# Tuning an antibody Fv against a CDGSH iron-binding domain protein

The starting design is an antibody Fv that sits against an iron-binding zinc finger CDGSH type domain-containing protein, mainly through CDR-H3, CDR-L1 and CDR-L2. The structures and binding effects described here are plausible, but all are computed, not measured.

Target: MSMAEETGTAPAVVIKVVDNGPYQVKGPVRLVDHNGEEYELTGRTQLLCRCGNSAKKPFCDGAHVRTGFAATRAVVEAE

Starting design: VH: QVQLVQSGAEVKKPGASVKVSCKAFGYNFTNYYIHWVRQAPGQGLEWVGWINAGKGTTNYAQKFQGRVTMTRDTSISTAYMELSRLRSDDTAVYYCARMYDDEDAFDIWGQGTMVTVSS VL: DIQMTQSPSSVSASVGDRVTIACRASESIGYSLNWYQQRPGKAPQLLIYAAFILQSGVPSRFSGSGSGTDFTLTINSLQPEDFATYYCQQFLKGRSTFGGGTKLEIK

A model of the two together, with the target as the first chain:
């Protein structure tokens, strides 16, 4: 038995691709820039820009709503 | 049909204790946190604390530390909140709410339990 | 504890109006901000979590914005059923606080 196992087990990282919106990253992650420097992250959830229009890239700032960004799960055609 | 069903209204005198129950239906009780939130008449929502239904661990708002105890009985999928040394300003509706770990939000709420503290 | 300041405390608006409700945290909470709707005599219901993400079944006229310390809830094209009180909530590091609420009255 270990209390550390009960309290110390890290959850898996889940990335939810939000329809018409950002990537929601939940769980313990390190986010690094091109040069390997880490971003400061607050809380258990990060929202990363998917629409390409955030003024705070790589983080979501709501631009997906302002621009009417539309993206749902792509249908891969079998034709 | 996921739901939380709470015990009925209580009337208490100052200095007494009250224990409110919250029974879960339609989901695996031990996989979630149960939060308690109260609302005095005409006032806003006030967080009281949480219990991890699986582990039994708790975390209480500072204001309630020392007066609140949260427990659960996994065999009947029920969480409890006990508040002691009641005062008239503890008069409120007490809600239980489920927090889904992946969202950190309270997605299912009980119907509320009115607790009235009066002389 | 993190203080959540909500404004205005009440607002009156007409059907079809756009309404914006503000919520400010005393320190950065990232995206750890939720919005709830409470109709009179009912338990609160989750509208938006993670500052931006609509809960299943919530109409698209609701939207959230902000991160860090300043957040808003916007209701576009207000409907009669939107008469309610709205609360923001932070949940950072295992502890929560609510804003003071905004009562929305429909003219």
């Amino acid at each position: 038995m270990s209390m550390a196992e009960e309290t110390g087990t890290a959850p898996a990282v889940v990335i939810k691709v939000v329809d018409n919106g950002p990537y929601q990253v939940k769980g313990p992650v390190r986010l690094v820039d091109h040069n390997g420097e880490e971003y400061e992250l607050t809380g258990r959830t990060q929202l990363l820009c998917r629409c390409g229009n955030s003024a705070k890239k790589p983080f979501c700032d709501g631009a997906h709503v302002r621009t009417g960004f539309a993206a749902t799960r792509a249908v891969v055609e079998a034709e | 049909q996921v739901q939380l069903v709470q015990s009925g209204a209580e009337v208490k005198k100052p200095g007494a204790s009250v224990k409110v129950s919250c029974k879960a239906f339609g989901y695996n009780f031990t996989n979630y946190y149960i939060h308690w939130v109260r609302q005095a008449p005409g006032q806003g929502l006030e967080w009281v604390g949480w219990i991890n239904a699986g582990k039994g661990t708790t975390n209480y708002a500072q204001k309630f530390q020392g007066r609140v105890t949260m427990t659960r009985d996994t065999s009947i999928s029920t969480a409890y909140m006990e508040l002691s040394r009641l005062r008239s300003d503890d008069t409120a509706v007490y809600y239980c709410a489920r927090m889904y770990d992946d969202e950190d939000a309270f997605d299912i709420w009980g119907q509320g339990t009115m607790v009235t503290v009066s002389s | 504890d993190i203080q959540m300041t909500q404004s205005p405390s009440s607002v009156s608006a007409s059907v079809g109006d756009r309404v914006t409700i503000a919520c400010r945290a005393s320190e950065s909470i990232g995206y750890s901000l939720n919005w709830y709707q409470q109709r009179p005599g009912k338990a609160p219901q989750l509208l938006i979590y993670a500052a931006f993400i609509l809960q299943s079944g919530v109409p698209s006229r609701f939207s959230g914005s902000g991160s860090g310390t300043d957040f808003t809830l916007t209701i576009n094209s207000l409907q009669p059923e939107d008469f309610a009180t709205y609360y923001c909530q932070q949940f950072l590091k295992g502890r929560s606080t609510f804003g003071g609420g905004t009562k929305l009255e429909i003219k």

Binder residues carry H: or L: for their chain, and target residues have no prefix. Numbering is sequential along each chain, not by an antibody scheme.

In CDR-H3, H:Asp104 forms salt bridges with Lys26 and Arg44, while H:Asp101 and H:Asp102 add hydrogen bonds from their backbones. L:Tyr31 lies against Gln46 and Leu47 and hydrogen-bonds to the backbone of Leu47 and Cys60. L:Ala50 and L:Phe52 also meet Leu47, and L:Ile53 covers Val18 and Gln24. Further hydrogen bonds link L:Tyr49 to Lys16, L:Ser67 to Lys56, and H:Lys55 to the Glu6 backbone.

## 1. H:Asp104Arg + L:Gly30Ala + L:Tyr31Trp

Placed in the starting design, these substitutions shift predicted binding sharply for the worse. The variant has no reliable pose, so only the old contacts can guide us. Arginine puts a positive charge where H:Asp104 pairs with Lys26 and Arg44, which should be repulsive. CDR-L1 also gains bulk near Thr42 and Leu47, so the blame cannot be assigned. The start remains the working design.

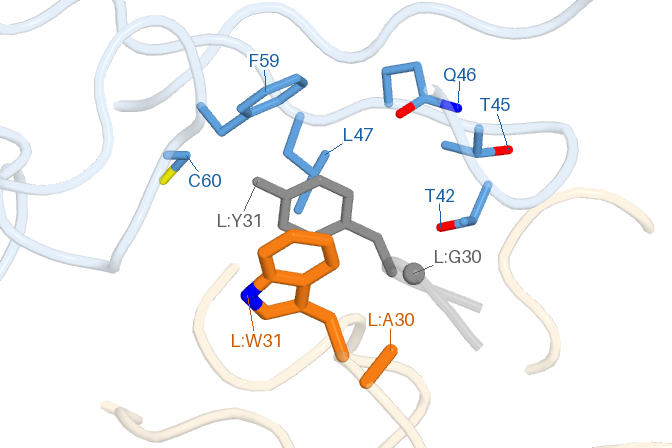
L:Tyr31Trp and L:Gly30Ala near Thr42, Gln46, Leu47 and Cys60, with old side chains gray, new ones orange and target residues blue. These views use one predicted model apiece and draw its polar contacts as dashes; a bond that most other predictions lack is treated as absent in the text.

## 2. H:Asp101Pro + L:Tyr49Arg + L:Leu92Asp

Against the working design, this variant is predicted to bind more weakly, and it is dropped. Its placement is uncertain. Proline could disturb the backbone through which H:Asp101 bonds to Lys26 and Arg44, and arginine replaces the hydrogen-bond partner of Lys16 with a like charge. The original L:Leu92 only grazes Thr42 and Gly43.

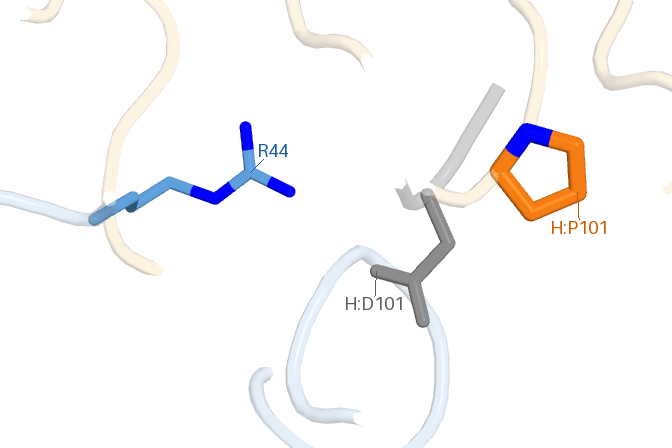
H:Asp101Pro beside target Arg44.

## 3. L:Tyr31Phe + L:Ser32Gly + L:Leu92Asn

Carrying these substitutions, the binder is expected to attach less firmly. L:Phe31 still lies against Gln46 and Leu47 and adds Phe59, but it lacks the hydroxyl for bonding to the target backbone. L:Gly32 and L:Asn92 give up faint contacts around Gly43, and the hydrogen bonds from H:Lys55 and L:Ser67 disappear too. Keeping the ring apparently cannot offset these losses, and the working design stands.

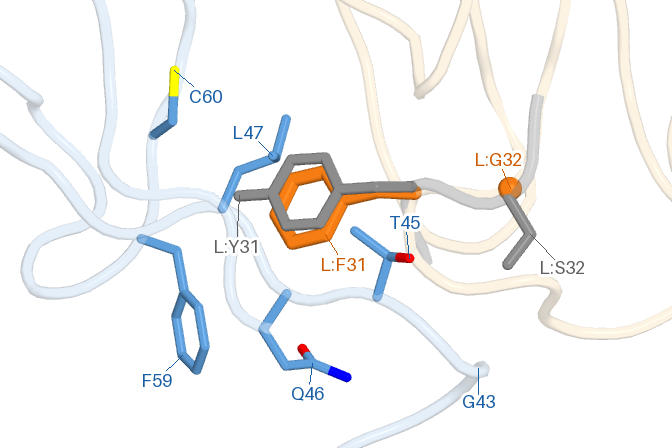
L:Tyr31Phe and L:Ser32Gly with Gly43, Gln46, Leu47, Phe59 and Cys60.

## 4. L:Ser28His

The L:Ser28His variant is modelled to bind about as strongly as the working design, and is not kept. Either side chain just brushes Thr42, as suits a peripheral position. Elsewhere, H:Tyr33 gains packing against Thr7 while H:Lys55 loses its bond to Glu6.

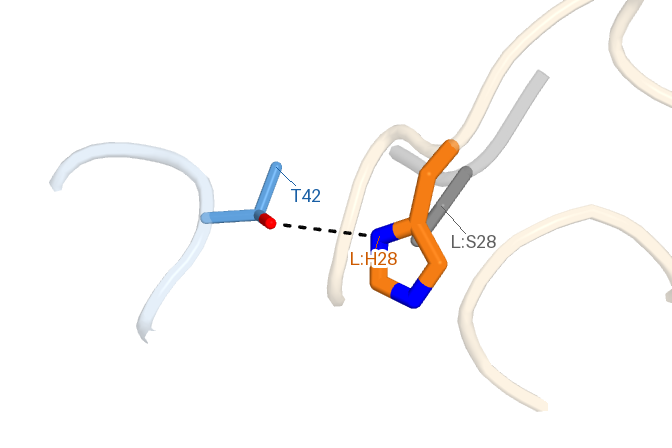
L:Ser28His next to target Thr42.

## 5. H:Asp102Trp

If H:Asp102Trp is made, predicted binding is comparable. The hydrogen bond to Lys26 survives, since it uses the binder's backbone, and the indole adds packing against Val14 and Lys26. The extra contact brings no clear benefit, so aspartate stays.

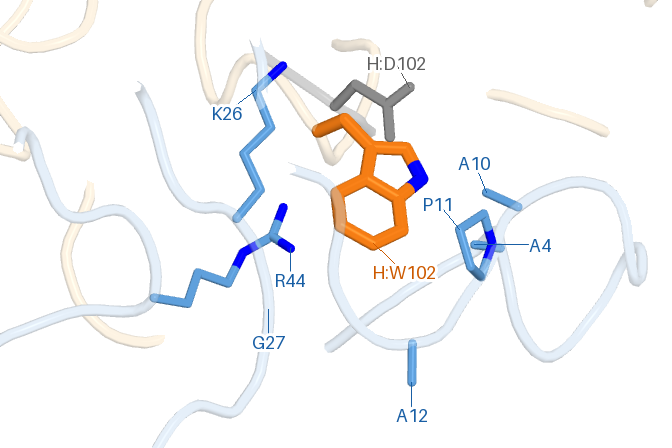
H:Asp102Trp among Ala10, Pro11, Ala12, Lys26 and Arg44.

## 6. H:Asp101Glu + H:Asp104Trp + L:Gly30Asn

Introduced together, these substitutions severely impair predicted binding and are discarded. No dependable pose emerges. H:Glu101 keeps its charge and L:Gly30 has little contact to lose, but tryptophan cannot replace the H:Asp104 salt bridges to Lys26 and Arg44. That is a plausible cause, though not an isolated one.

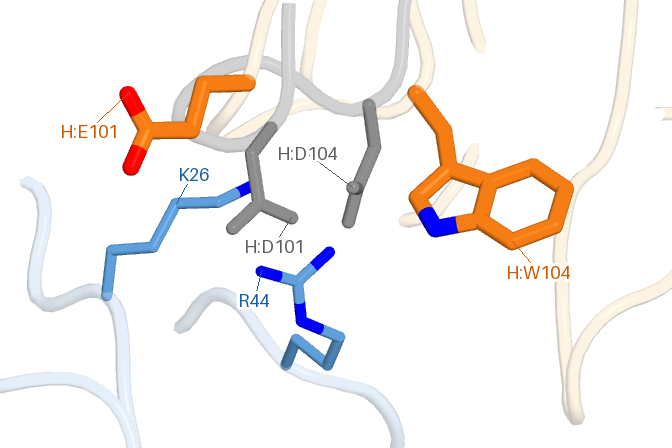
H:Asp101Glu and H:Asp104Trp near Lys26 and Arg44, with the variant laid onto the earlier design's pose.

## 7. H:Asp101Asn + L:Ser28Pro + L:Tyr31Gln

In the working design, this trio produces a large unfavorable shift in computed binding and is left behind. The variant cannot be placed with confidence. Glutamine can hydrogen-bond but offers Gln46 and Leu47 no aromatic face. Proline may also constrain CDR-L1, and H:Asn101 removes a negative charge near Lys26 and Arg44.

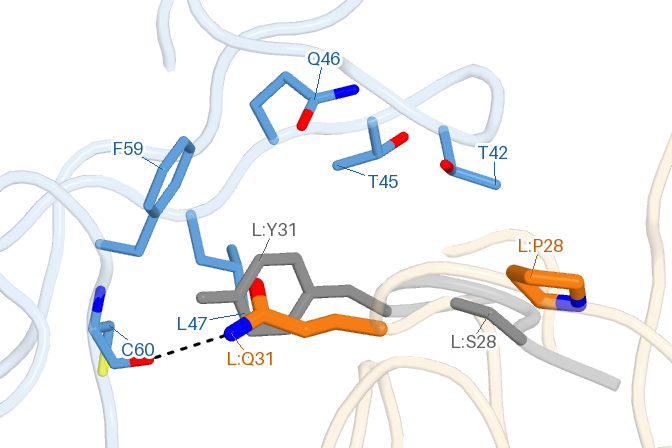
L:Tyr31Gln and L:Ser28Pro with Thr42, Gln46, Leu47 and Cys60.

## 8. H:Asp101Lys + L:Ile29Val + L:Tyr31Val

Compared with the working design, this variant is the weaker predicted binder, so nothing carries forward. Without a trustworthy pose, the reasons are tentative. Lysine brings positive charge toward Lys26 and Arg44, while L:Val31 has neither the reach nor the hydroxyl of tyrosine. The original L:Ile29 makes only glancing contact with Thr42.

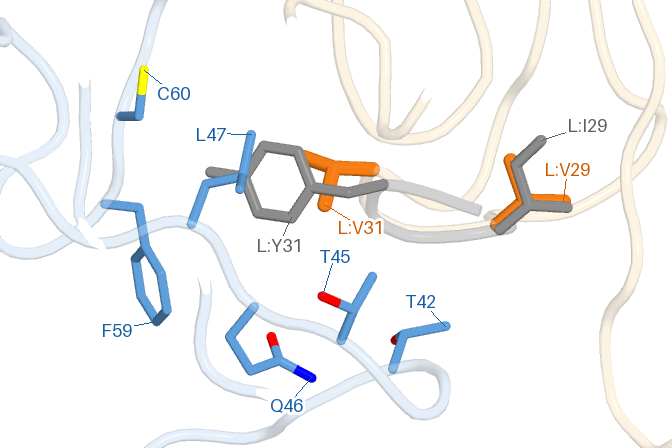
L:Tyr31Val and L:Ile29Val near Thr42, Gln46, Leu47 and Cys60.

## 9. L:Tyr31Lys

With L:Tyr31Lys alone, the binder is predicted to attach far less firmly. This single change is enough to leave it without a settled pose. A flexible, charged chain is probably a poor substitute for a rigid ring that covers Gln46 and Leu47 while holding a hydroxyl against the target backbone. Tyrosine stays.

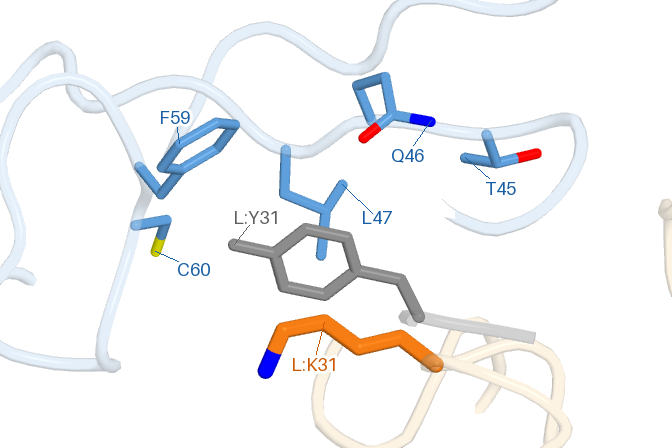
L:Tyr31Lys with Thr45, Gln46, Leu47, Phe59 and Cys60.

## 10. L:Ser32Asp

The L:Ser32Asp variant is predicted to bind more strongly, and it becomes the working design. Serine scarcely reaches Gly43. Aspartate nestles against Gly43 and Arg44, hydrogen-bonds to the backbone of Arg44 and Thr45, and bonds to the Thr45 side chain as well. L:Leu92 also now packs against Gly43 and Arg44.

A carboxylate is a good acceptor for backbone amides and a threonine hydroxyl, which probably explains its fit to this segment. The nearby positive charge of Arg44 may help too.

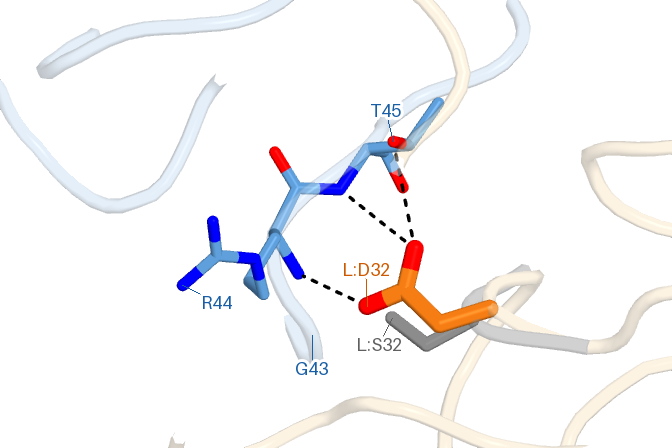
L:Ser32Asp beside Gly43, Arg44 and Thr45.

## 11. H:Asp101Leu + H:Asp102Trp + L:Ile29Thr

If these substitutions are made, binding is expected to be poorer. H:Leu101 trades a marginal contact with Lys26 for one with Met3. H:Trp102 packs against Ala4 and Val14, and its backbone bonds to Lys26, whereas in the working design the partner is now Gln24. L:Thr29, like isoleucine, skims Thr42 and Gly43.

Perhaps more telling, L:Asp32 loses its packing against Gly43 and Arg44 and its bond to the Thr45 backbone. The set is dropped.

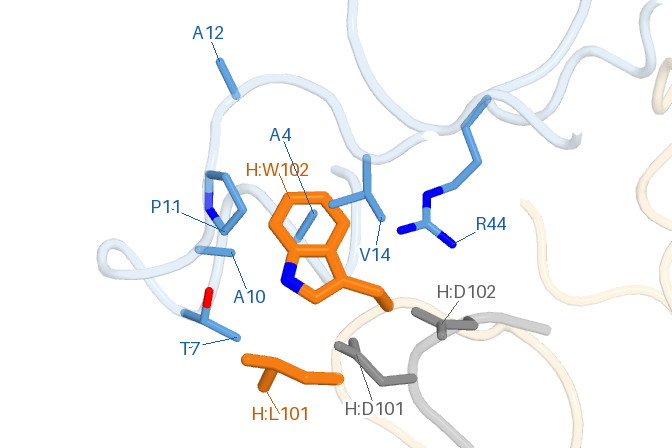
H:Asp102Trp and H:Asp101Leu among Ala4, Thr7, Val14 and Arg44.

## 12. H:Tyr33Ile + H:Glu103Asp + L:Phe52Ile

Introduced into this binder, the combination improves predicted binding, and all three join the working design. H:Ile33 has less contact with Met3 than tyrosine does, and H:Asp103 keeps the salt bridge to Lys16 with a shorter side chain. L:Ile52 holds on to Leu47 and Cys60 but releases Asp61, Gly62 and His64.

Meanwhile, L:Ile53 moves from Gln24 onto Pro22 and Leu47, and H:Asp101 gains packing against Ser2. Smaller side chains may let CDR-L2 settle better on the hydrophobic patch, but no one substitution can take the credit.

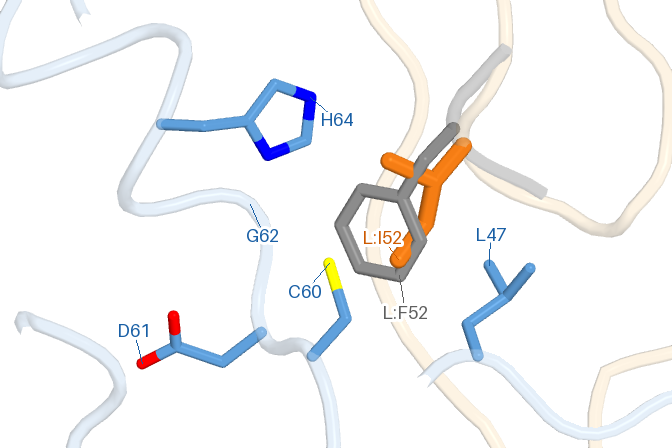
L:Phe52Ile with Leu47, Cys60, Asp61, Gly62 and His64.

## 13. H:Asn31Phe + H:Ile33Tyr + H:Asp104Glu

Placed in the working design, these substitutions shift modelled binding unfavorably and are not kept. Neither H:Asn31 nor H:Phe31 makes lasting contact, while the restored H:Tyr33 packs against and hydrogen-bonds to Glu6. L:Ile52 picks up Asp61.

However, H:Glu104 loses the salt bridges to Lys26 and Arg44, and the H:Asp102 backbone lets go of Gln24. Since glutamate keeps the charge, this suggests that side-chain length matters here too.

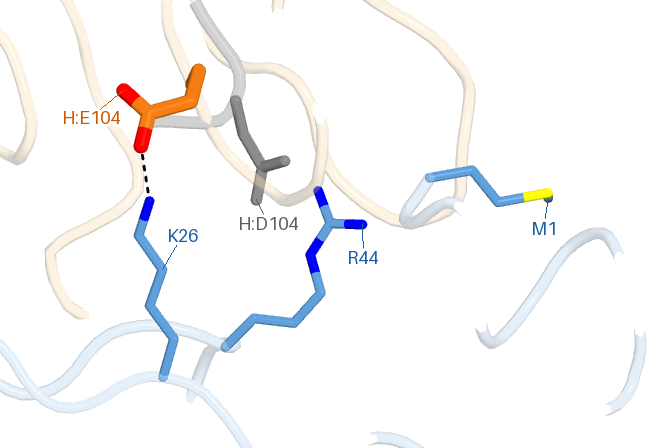
H:Asp104Glu near Met1, Lys26 and Arg44.

## 14. H:Asp101Glu

The H:Asp101Glu variant and the working design are predicted to bind about equally, so aspartate stays. H:Asp101 touches Ser2 and hydrogen-bonds with Met3 and Lys26, whereas glutamate finds no stable partner. The bond from H:Asp102 to Gln24 also goes, and L:Ile52 gains Asp61. The lost contacts apparently add little overall, which hints that the other substitutions mattered more in step 6.

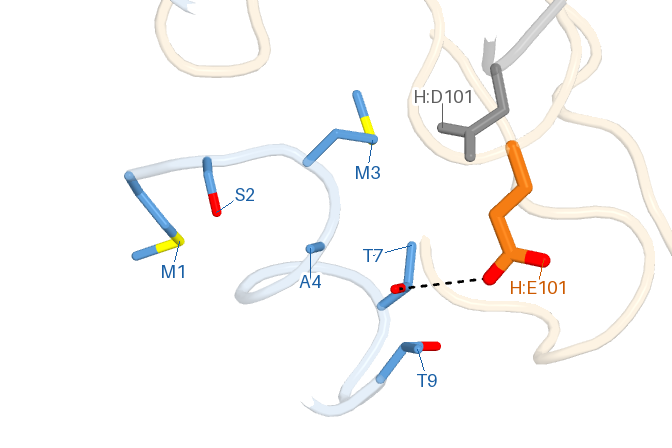
H:Asp101Glu beside Met1, Ser2, Met3 and Ala4.

## 15. H:Thr57Lys + L:Gly30Ser + L:Tyr31Thr

Carrying this set, the binder is expected to hold the target much less firmly, and the working design stands. No convincing pose is found. L:Thr31 is probably too short to cover Gln46 and Leu47 and still reach the Cys60 backbone. Replacing H:Thr57, which hydrogen-bonds to Glu6, or the flexible L:Gly30 near Thr42 could also contribute.

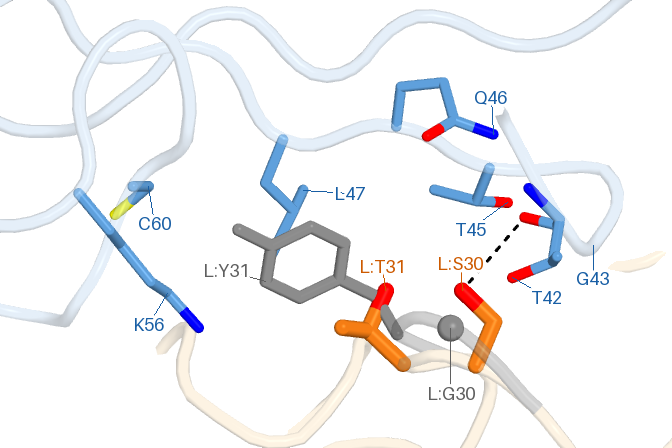
L:Tyr31Thr and L:Gly30Ser with Thr42, Gln46, Leu47 and Cys60.

## 16. L:Tyr31Trp

The L:Tyr31Trp variant is computed to bind less strongly and is set aside. The indole covers Gln46 and Leu47 and reaches Phe59, but the bond to the Cys60 backbone is gone. Neighboring L:Asp32 loses its packing against Gly43 and Arg44, as does H:Asp101 against Ser2. The larger ring seems to preserve the pose while spoiling its finer fit.

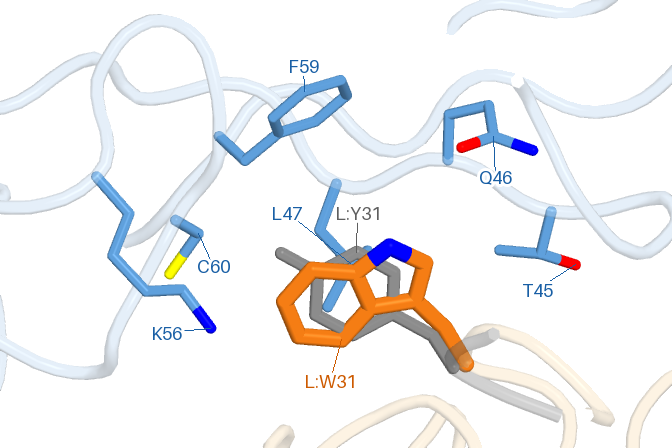
L:Tyr31Trp among Gln46, Leu47, Lys56, Phe59 and Cys60.

## 17. H:Thr57Ile + L:Gly30Arg + L:Tyr31Phe

With these substitutions made, predicted binding is far poorer, and none is retained. The pose is unresolved, but H:Ile57 and L:Phe31 lack the hydroxyls for bonding to Glu6 and Cys60, respectively. Phenylalanine still allowed a pose in step 3, so the isoleucine, or the bulky arginine near Thr42, may add to the damage.

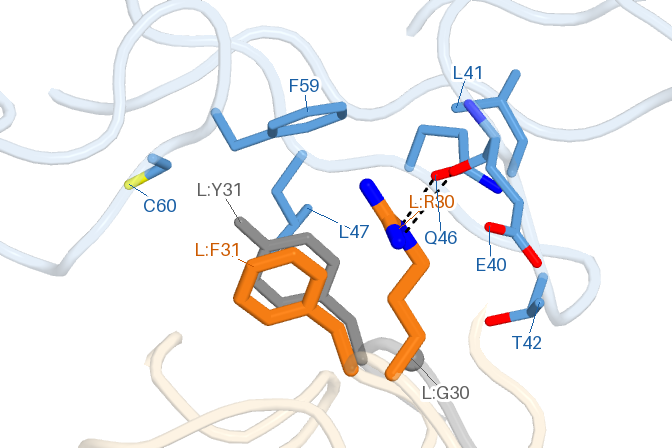
L:Tyr31Phe and L:Gly30Arg near Glu40, Thr42, Gln46, Leu47 and Cys60.

## 18. H:Tyr100Asp + L:Gly94Leu + L:Ser96Leu

Introduced together, these substitutions improve modelled binding and are carried forward. None of the original residues has a persistent target contact. L:Leu94 now rests against Met3, a sensible hydrophobic pairing, while H:Asp101 loses its packing against Ser2. H:Asp100 and L:Leu96 still make no lasting contact but might affect loop shape or charge, so the gain belongs to the set.

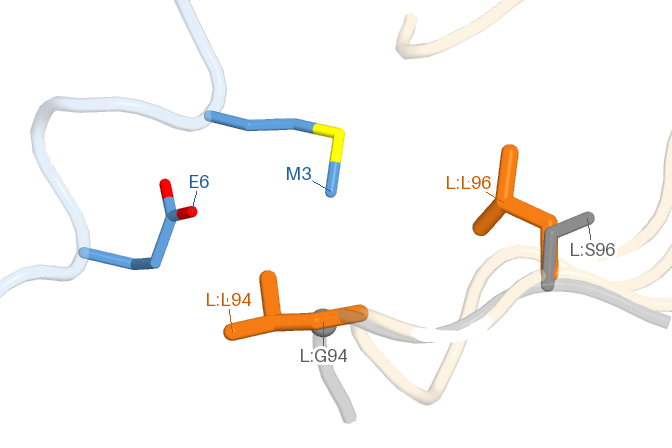
L:Gly94Leu and L:Ser96Leu with target Met3 and Glu6.

## The resulting design and what this target favors

The best design overall comes from step 18 and carries H:Tyr33Ile + H:Tyr100Asp + H:Glu103Asp + L:Ser32Asp + L:Phe52Ile + L:Gly94Leu + L:Ser96Leu. It is predicted to bind far better than the start, with moderate confidence in the modelled interface.

Final design: VH: QVQLVQSGAEVKKPGASVKVSCKAFGYNFTNYIIHWVRQAPGQGLEWVGWINAGKGTTNYAQKFQGRVTMTRDTSISTAYMELSRLRSDDTAVYYCARMDDDDDAFDIWGQGTMVTVSS VL: DIQMTQSPSSVSASVGDRVTIACRASESIGYDLNWYQQRPGKAPQLLIYAAIILQSGVPSRFSGSGSGTDFTLTINSLQPEDFATYYCQQFLKLRLTFGGGTKLEIK

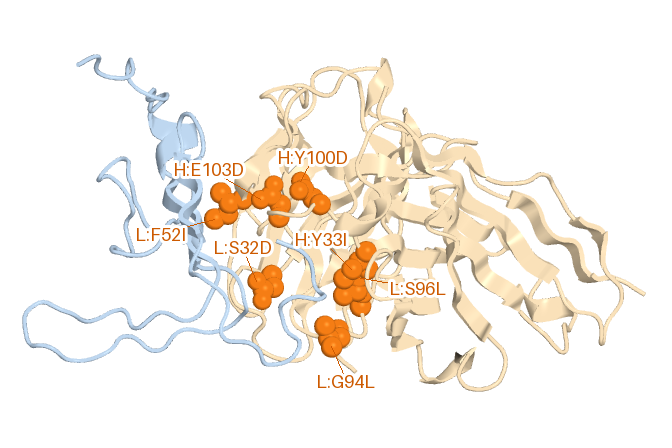
The whole final complex, with the target pale blue, the binder pale orange and side chains that differ from the start as orange spheres.

The predictions favor a tyrosine and an aspartate side by side in CDR-L1. L:Tyr31 supplies a ring for Gln46 and Leu47 and a hydroxyl for the Cys60 backbone, while L:Asp32 engages the stretch from Gly43 to Thr45. Single substitutions support both preferences.

They also favor short acidic side chains in CDR-H3, with H:Asp103 facing Lys16 and H:Asp104 facing Lys26. Aliphatic residues suit the hydrophobic patches: L:Ile52 and L:Ile53 around Leu47, and H:Ile33, H:Met99 and L:Leu94 around Met3. These preferences rest on contacts and combined substitutions, so they are less certain.

On this evidence, avoid replacing L:Tyr31, even with another aromatic, and be wary of changing H:Asp104, even to glutamate. Every variant that puts a positive side chain near the target's basic residues, or loosens the packing of L:Asp32, is also predicted to bind more weakly.